Editing a nanobody against a penicillin-binding C-terminal domain

A protein surface that mixes acidic and basic side chains with exposed backbone and small nonpolar patches poses a problem of compensation: a binder must replace the interactions with water that it removes, while fitting the shape beneath. The site considered here, formed by strands and loops of a penicillin-binding C-terminal domain-containing protein from an Elusimicrobiota bacterium, is such a surface.

Target sequence: MLKTETKLMPATPRTETSVTIDYPRPNEKVNPGHYAIRITATEGTSSVLVSIDGGEFLHCRQDAGYWWFDWQASTGRHSVVAKTGDGLTETRARRFEVLNGNHN

Starting nanobody (VHH) sequence: QVQLQESGGGLVQPGGSLRLSCAASGFIFSLSYVRWYRQAPGEEREFVAFIELETDITNYADSVKGRFTISRDNGKNTLYLQMNSLKPEDTAVYFCVAVDLDGRKSWGQGTQVTVSS

A model of the two together, with the target as the first chain:
Amino acid sequence: MLKTETKLMPATPRTETSVTIDYPRPNEKVNPGHYAIRITATEGTSSVLVSIDGGEFLHCRQDAGYWWFDWQASTGRHSVVAKTGDGLTETRARRFEVLNGNHN
Amino acid sequence: QVQLQESGGGLVQPGGSLRLSCAASGFIFSLSYVRWYRQAPGEEREFVAFIELETDITNYADSVKGRFTISRDNGKNTLYLQMNSLKPEDTAVYFCVAVDLDGRKSWGQGTQVTVSS
């Protein structure tokens, strides 16, 4: 018999979840070496991952209310994308540039 | 939302070449980036190639680097994956996936590539 149990679950299922790349800022110029990418995600998010330059998605650590990815930045133009672990929310690419001695 | 349709798959002998196309249709907005994935039966989906469309930054899985090239034709809103020096282990269904500037993700239906002698 076909079941019509509604998925009506009143569990207020807002599909609004978000993940936002806080740092690097758009087109930020960064010195080579260690850089901590910071991401904000909707409270209750169980995991966040980042991909640098289209590479493998790697897990961020959670600390101090944010998600962090420690990265050894090499010289050149870079692009970072973040997503939630369930794959439902994924950012547009955030671009930035890593340059030696470029301090303004 | 953009809709994606892959094409260009088929049967080819080892050492051969194919070019896959990923055509975007529907309400086309600026895309942020596109990835190709592949999946063989019984395996997890595997990353193949990436292009970020504002900077042309590209990346490839190590298993295909030097053999595959991702590209785009701006006039046709089509992405390509040129696959050279194909090997039996490249046999899989290939999918393109796009993320637009609002962060919305779209998958194509996939196209089968079979490399067999």

All structures and effects described here come from calculation, and none from experiment. Residues are numbered sequentially along each chain, without an antibody scheme. Edits are always in the binder, and each mutant is compared with the parent, the best design up to that point.

1. Y33→I replaces a CDR1 tyrosine that lies against target V81, E90, R92 and A93 and hydrogen-bonds to E90 and the T91 backbone. The result is a large predicted loss. No reliable binding geometry emerges, probably because isoleucine offers neither the broad ring nor the hydroxyl.

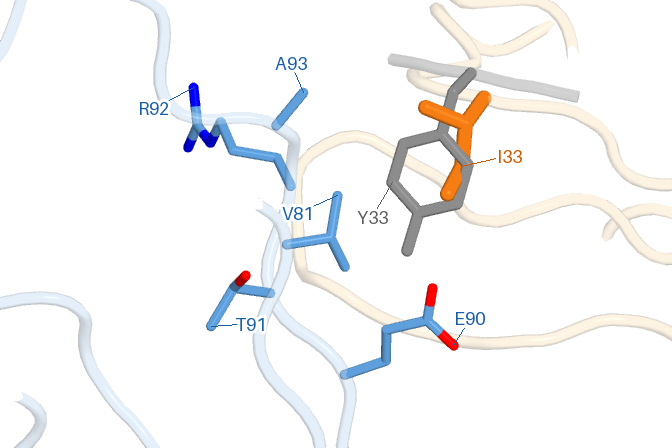
Y33→I near target V81, E90, T91, R92 and A93, with the old side chain gray, the new one orange and target residues blue. These views use one predicted model apiece and draw its polar contacts as dashes; the text follows the consensus of the predictions, so the two can differ.

2. L31→G + E52→D changes a CDR1 leucine with no persistent contact and a CDR2 glutamate resting on target A93. Computed binding goes up, and this mutant becomes the parent. The G31 backbone hydrogen-bonds to target R95, while D52 forms a salt bridge with R95 and a hydrogen bond with target S79. These bonds apparently outweigh the loss of binder S32's contacts with target R92 and A93, and of binder L101's packing against R92. Neither edit can be credited alone.

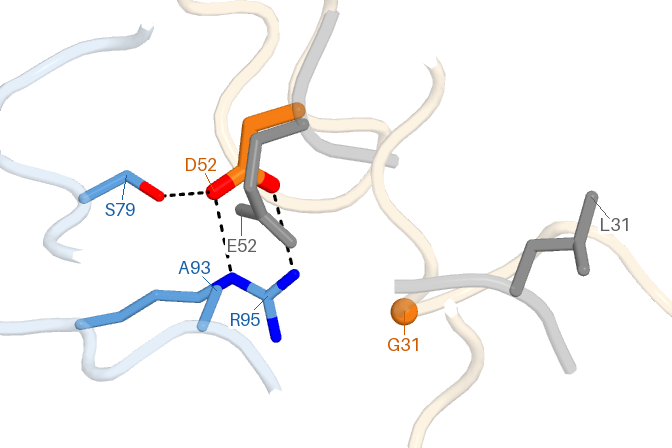
L31→G + E52→D with target S79, A93 and R95.

3. In N59→V + G103→P, the original CDR2 asparagine hydrogen-bonds to the backbone of target D53 and touches G54, while the CDR3 glycine grazes target R92. The calculation strongly disfavors the pair and cannot place the binder with confidence. Valine cannot make the side-chain hydrogen bond, and proline may distort CDR3; either could be responsible.

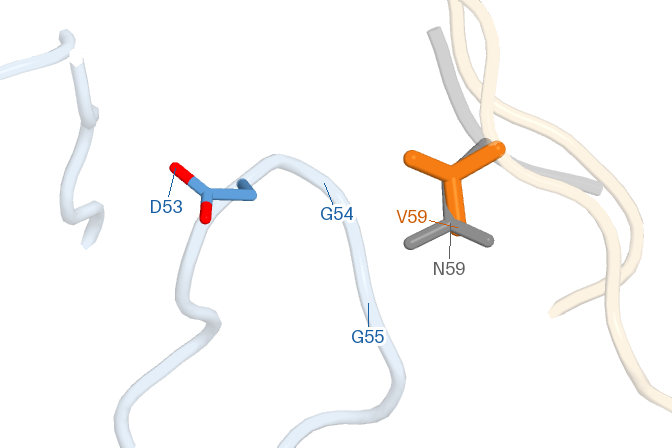
N59→V beside target D53, G54 and G55.

4. F50→W enlarges a CDR2 ring that rests on target D53 and G54. The modelled interaction gets much weaker. Tryptophan keeps those contacts and reaches target S79, but binder D52, T55 and I57 lose their packing against target S79, R95 and H78, respectively. The larger ring seems to gain its contact by crowding its neighbors.

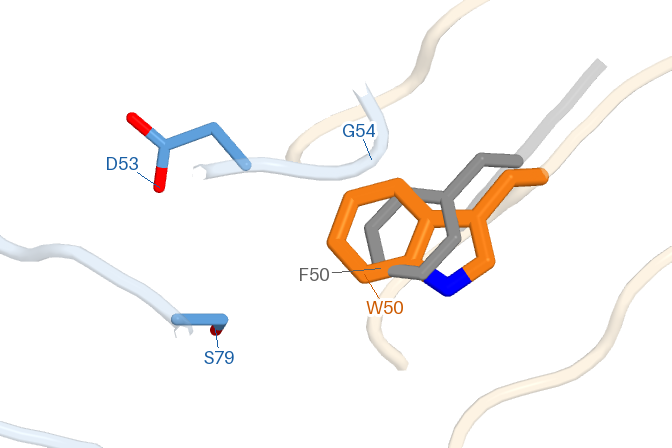
F50→W with target D53, G54 and S79.

5. S32→R + R35→H alters CDR1, where the serine only brushes target R95, whereas the arginine hydrogen-bonds to target S51, lies against F57 and forms a salt bridge with E90. Computed binding falls sharply, leaving no dependable model of the complex. Histidine, shorter and mostly neutral, probably cannot span the same partners, although a new arginine near target R95 could also be repelled.

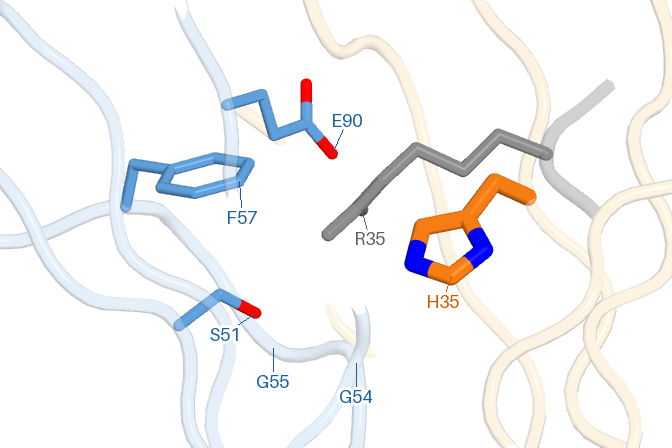
R35→H among target S51, F57 and E90.

6. R35→G + K105→R edits both binder residues that form salt bridges with target E90, with R35 also reaching target S51 and F57. A large predicted loss follows, and the binding geometry is uncertain. Removing the side chain at 35 is the more drastic change, but the charge-preserving CDR3 edit may also contribute.

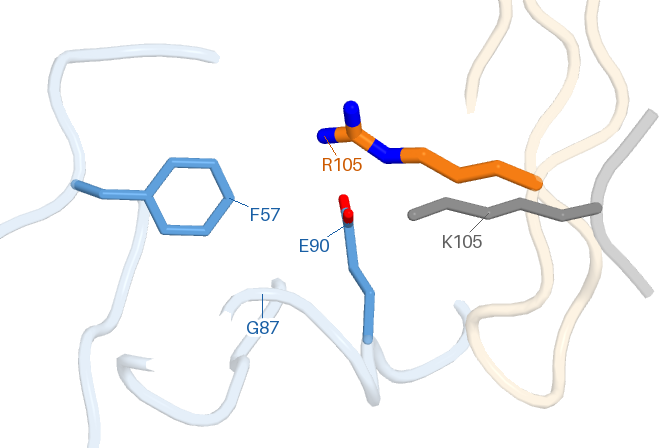
K105→R, overlaid on the parent's pose, with target F57, G87 and E90.

7. R35→L changes only the arginine that spans target S51, F57 and E90. It is strongly disfavored by the calculation, which finds no convincing placement. This isolates the importance of R35 and suggests that nonpolar bulk cannot replace its reach, charge and hydrogen bonding.

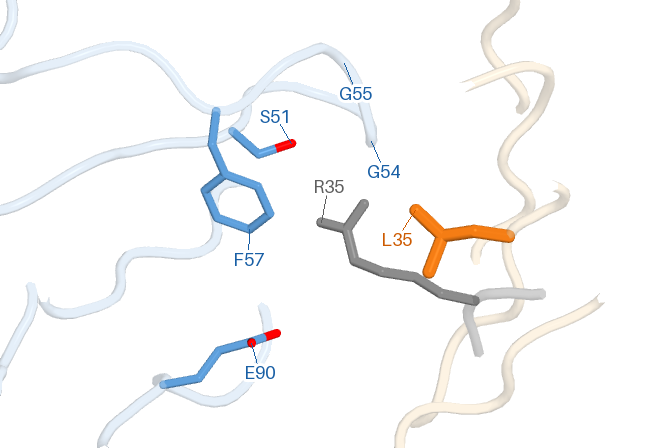
R35→L with target S51, F57 and E90.

8. L101→D puts an acid at a CDR3 position whose backbone hydrogen-bonds to target R92. The modelled interaction gets stronger, and the edit is carried forward. Aspartate keeps the backbone bond and adds a salt bridge with target R95. A carboxylate plausibly suits these neighboring arginines better than a hydrocarbon does.

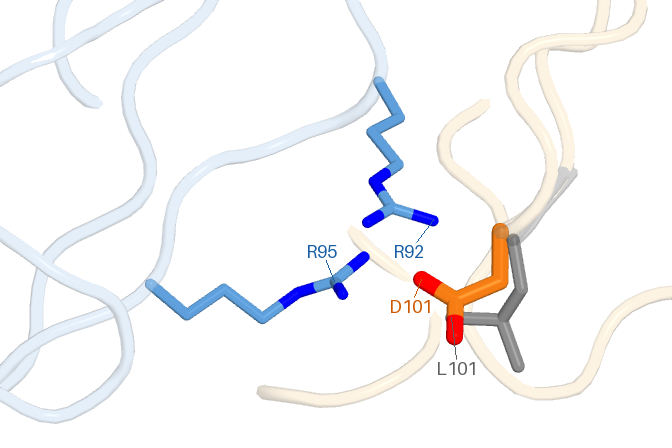
L101→D beside target R92 and R95.

9. G103→M + K105→G adds bulk where glycine skims target R92 and removes the lysine paired with target E90. Computed binding goes down steeply, and the new contacts cannot be assigned reliably. The missing salt bridge, crowding by methionine or a change in CDR3 shape could each explain this.

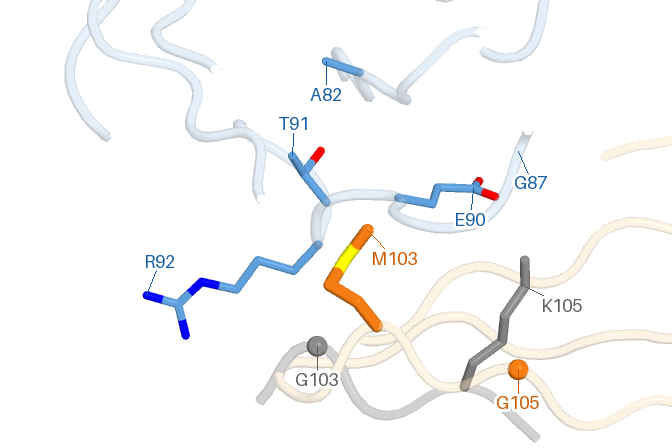
G103→M + K105→G, overlaid on the parent's pose, near target G87, E90, T91 and R92.

10. Y33→T + E54→F replaces the tyrosine seated among target V81 and E90 to A93, together with a CDR2 glutamate lying against target R95. The outcome is a predicted loss. Threonine makes only glancing contact with target S79, A93 and R95, while phenylalanine lies against target R77 and R95. The loss of tyrosine's packing and hydrogen bonds is the likely cause, though the effect of F54 is not isolated.

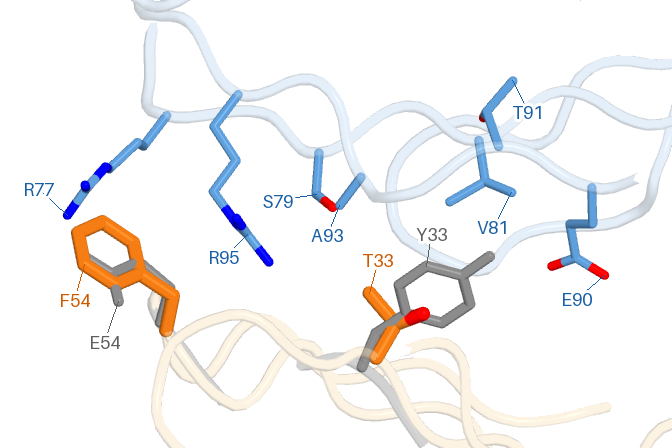
Y33→T + E54→F with target R77, S79, V81, E90, A93 and R95.

11. S32→Y + D101→E enlarges a serine at the fringe of target R95 and lengthens the aspartate that pairs with that arginine. The calculation disfavors this mutant. Y32 remains peripheral, and E101 keeps its backbone bond to target R92 but lacks the salt bridge. Binder K105 gains packing against target E90, evidently too little to compensate. Glutamate's extra methylene may misplace the charge, although the tyrosine could share the blame.

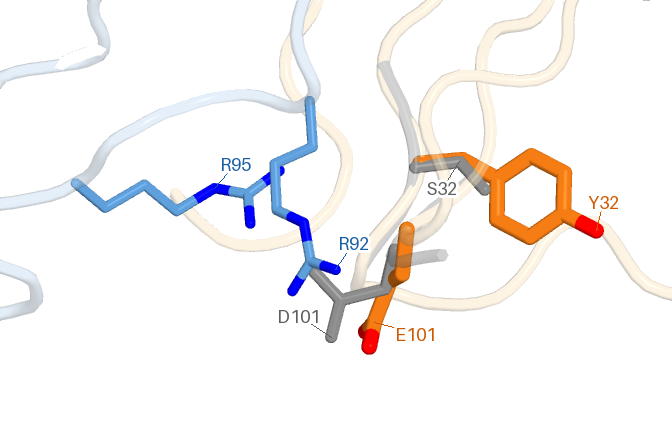
S32→Y + D101→E near target R92 and R95.

12. L53→V + G103→A shortens a CDR2 leucine without stable target contact and adds a methyl group to the glycine grazing target R92. There is a predicted gain, and both edits enter the parent. V53 still makes no lasting contact, and A103 only brushes target E90, T91 and R92. The contacts do not explain the gain; an effect on loop conformation is possible.

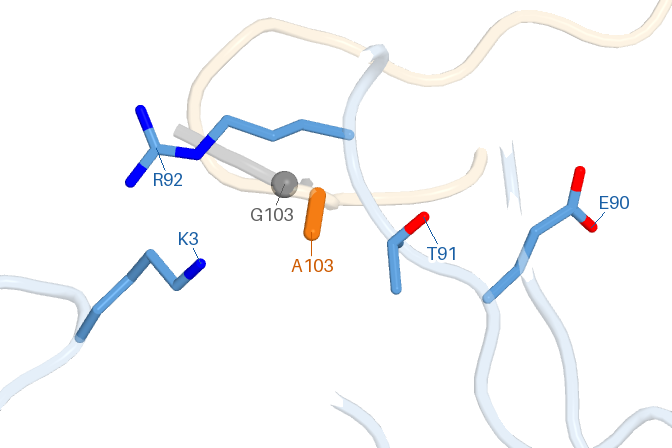
G103→A beside target E90, T91 and R92.

13. I57→K introduces a charge where a CDR2 isoleucine sits against target D53, H78 and S79. The modelled interaction becomes far weaker. Lysine forms a salt bridge with D53, and binder K105 gains packing against target E90, but the nanobody shifts: its F50 leaves target D53, and its D52 loses both hydrogen bonding and packing with target S79. The new ion pair apparently cannot repay the disturbed fit.

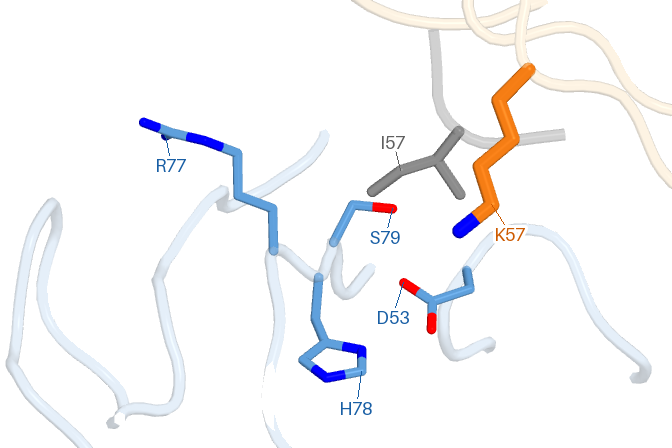
I57→K with target D53, R77, H78 and S79.

14. Y33→D + F50→K puts charges in place of the rings covering target V81, E90, R92 and A93 on one side and D53 and G54 on the other. The predicted loss is large, with no trustworthy complex. Losing aromatic packing while partly burying charged groups is probably costly, though the edits cannot be separated.

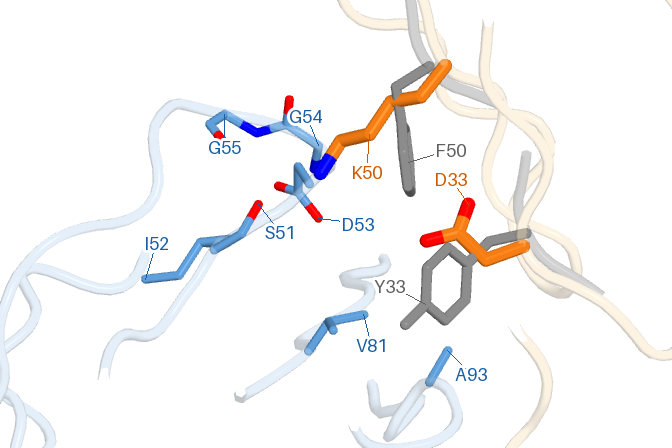
Y33→D + F50→K, overlaid on the parent's pose, with target D53, G54, V81 and A93.

15. N59→L + D101→G removes the amide bonded to the target D53 backbone and an aspartate whose salt bridge, in the current parent, is with target R92. Computed binding drops greatly, and the binder's position is unresolved. Neither replacement has a polar side chain, so losing either interaction may be the cause.

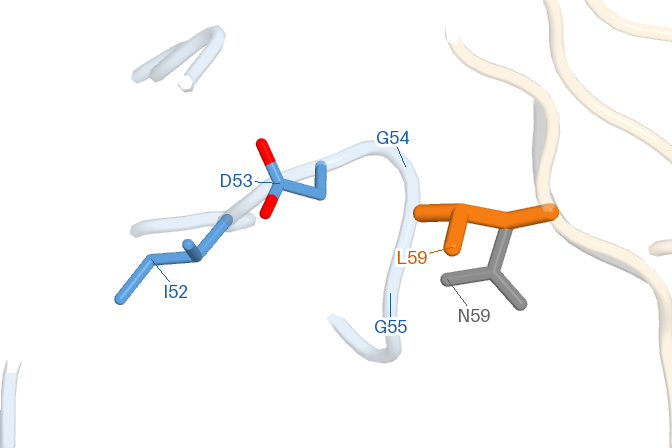
N59→L, overlaid on the parent's pose, beside target I52, D53, G54 and G55.

16. R35→M + D52→Y replaces the arginine contacting target S51, F57 and E90 and the aspartate engaging target S79 and R95. The pair is heavily disfavored by the calculation, and no credible arrangement results. Both edits remove a charge used in a salt bridge, which probably contributes, and tyrosine may also be too large for the space.

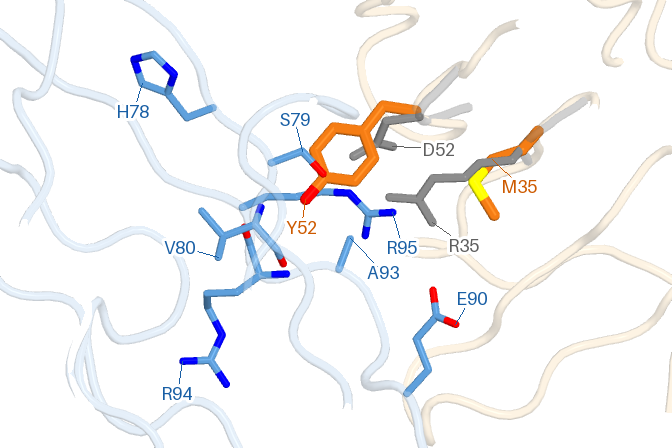
R35→M + D52→Y with target S79, E90, A93 and R95.

The best design overall is mutant 12, which carries L31→G + E52→D + L53→V + L101→D + G103→A. It shows a large predicted gain over the starting nanobody, and its interface is modelled with confidence.

Final sequence: QVQLQESGGGLVQPGGSLRLSCAASGFIFSGSYVRWYRQAPGEEREFVAFIDVETDITNYADSVKGRFTISRDNGKNTLYLQMNSLKPEDTAVYFCVAVDDDARKSWGQGTQVTVSS

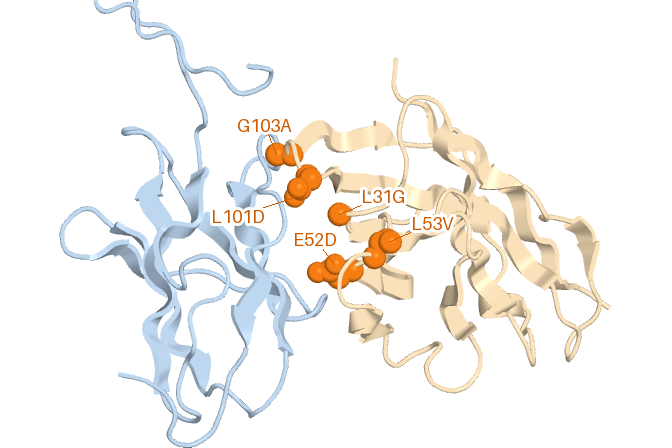
The final complex, with the target pale blue, the binder pale orange and side chains that differ from the start as orange spheres.

The predictions favor a binder that combines aromatic packing with well-placed charges. In CDR1, single edits support tyrosine at 33, covering target V81 and A93 while hydrogen-bonding to E90 and T91, and arginine at 35, reaching target S51, F57 and E90. In CDR2, they support phenylalanine at 50 and isoleucine at 57 as nonpolar surfaces around target D53. Near target R92 and R95, the calculation prefers short acids: aspartate at 101, and aspartate at 52 together with glycine at 31. Binder N59, bonded to the target backbone, and K105, paired with target E90, appear worth keeping, as do V53 and A103, although the evidence for these comes only from combined edits.

The predictions argue against shrinking binder Y33, neutralizing R35, enlarging F50 or placing a lysine at 57. At this site, an added contact or salt bridge is not expected to help if it displaces the interactions around it.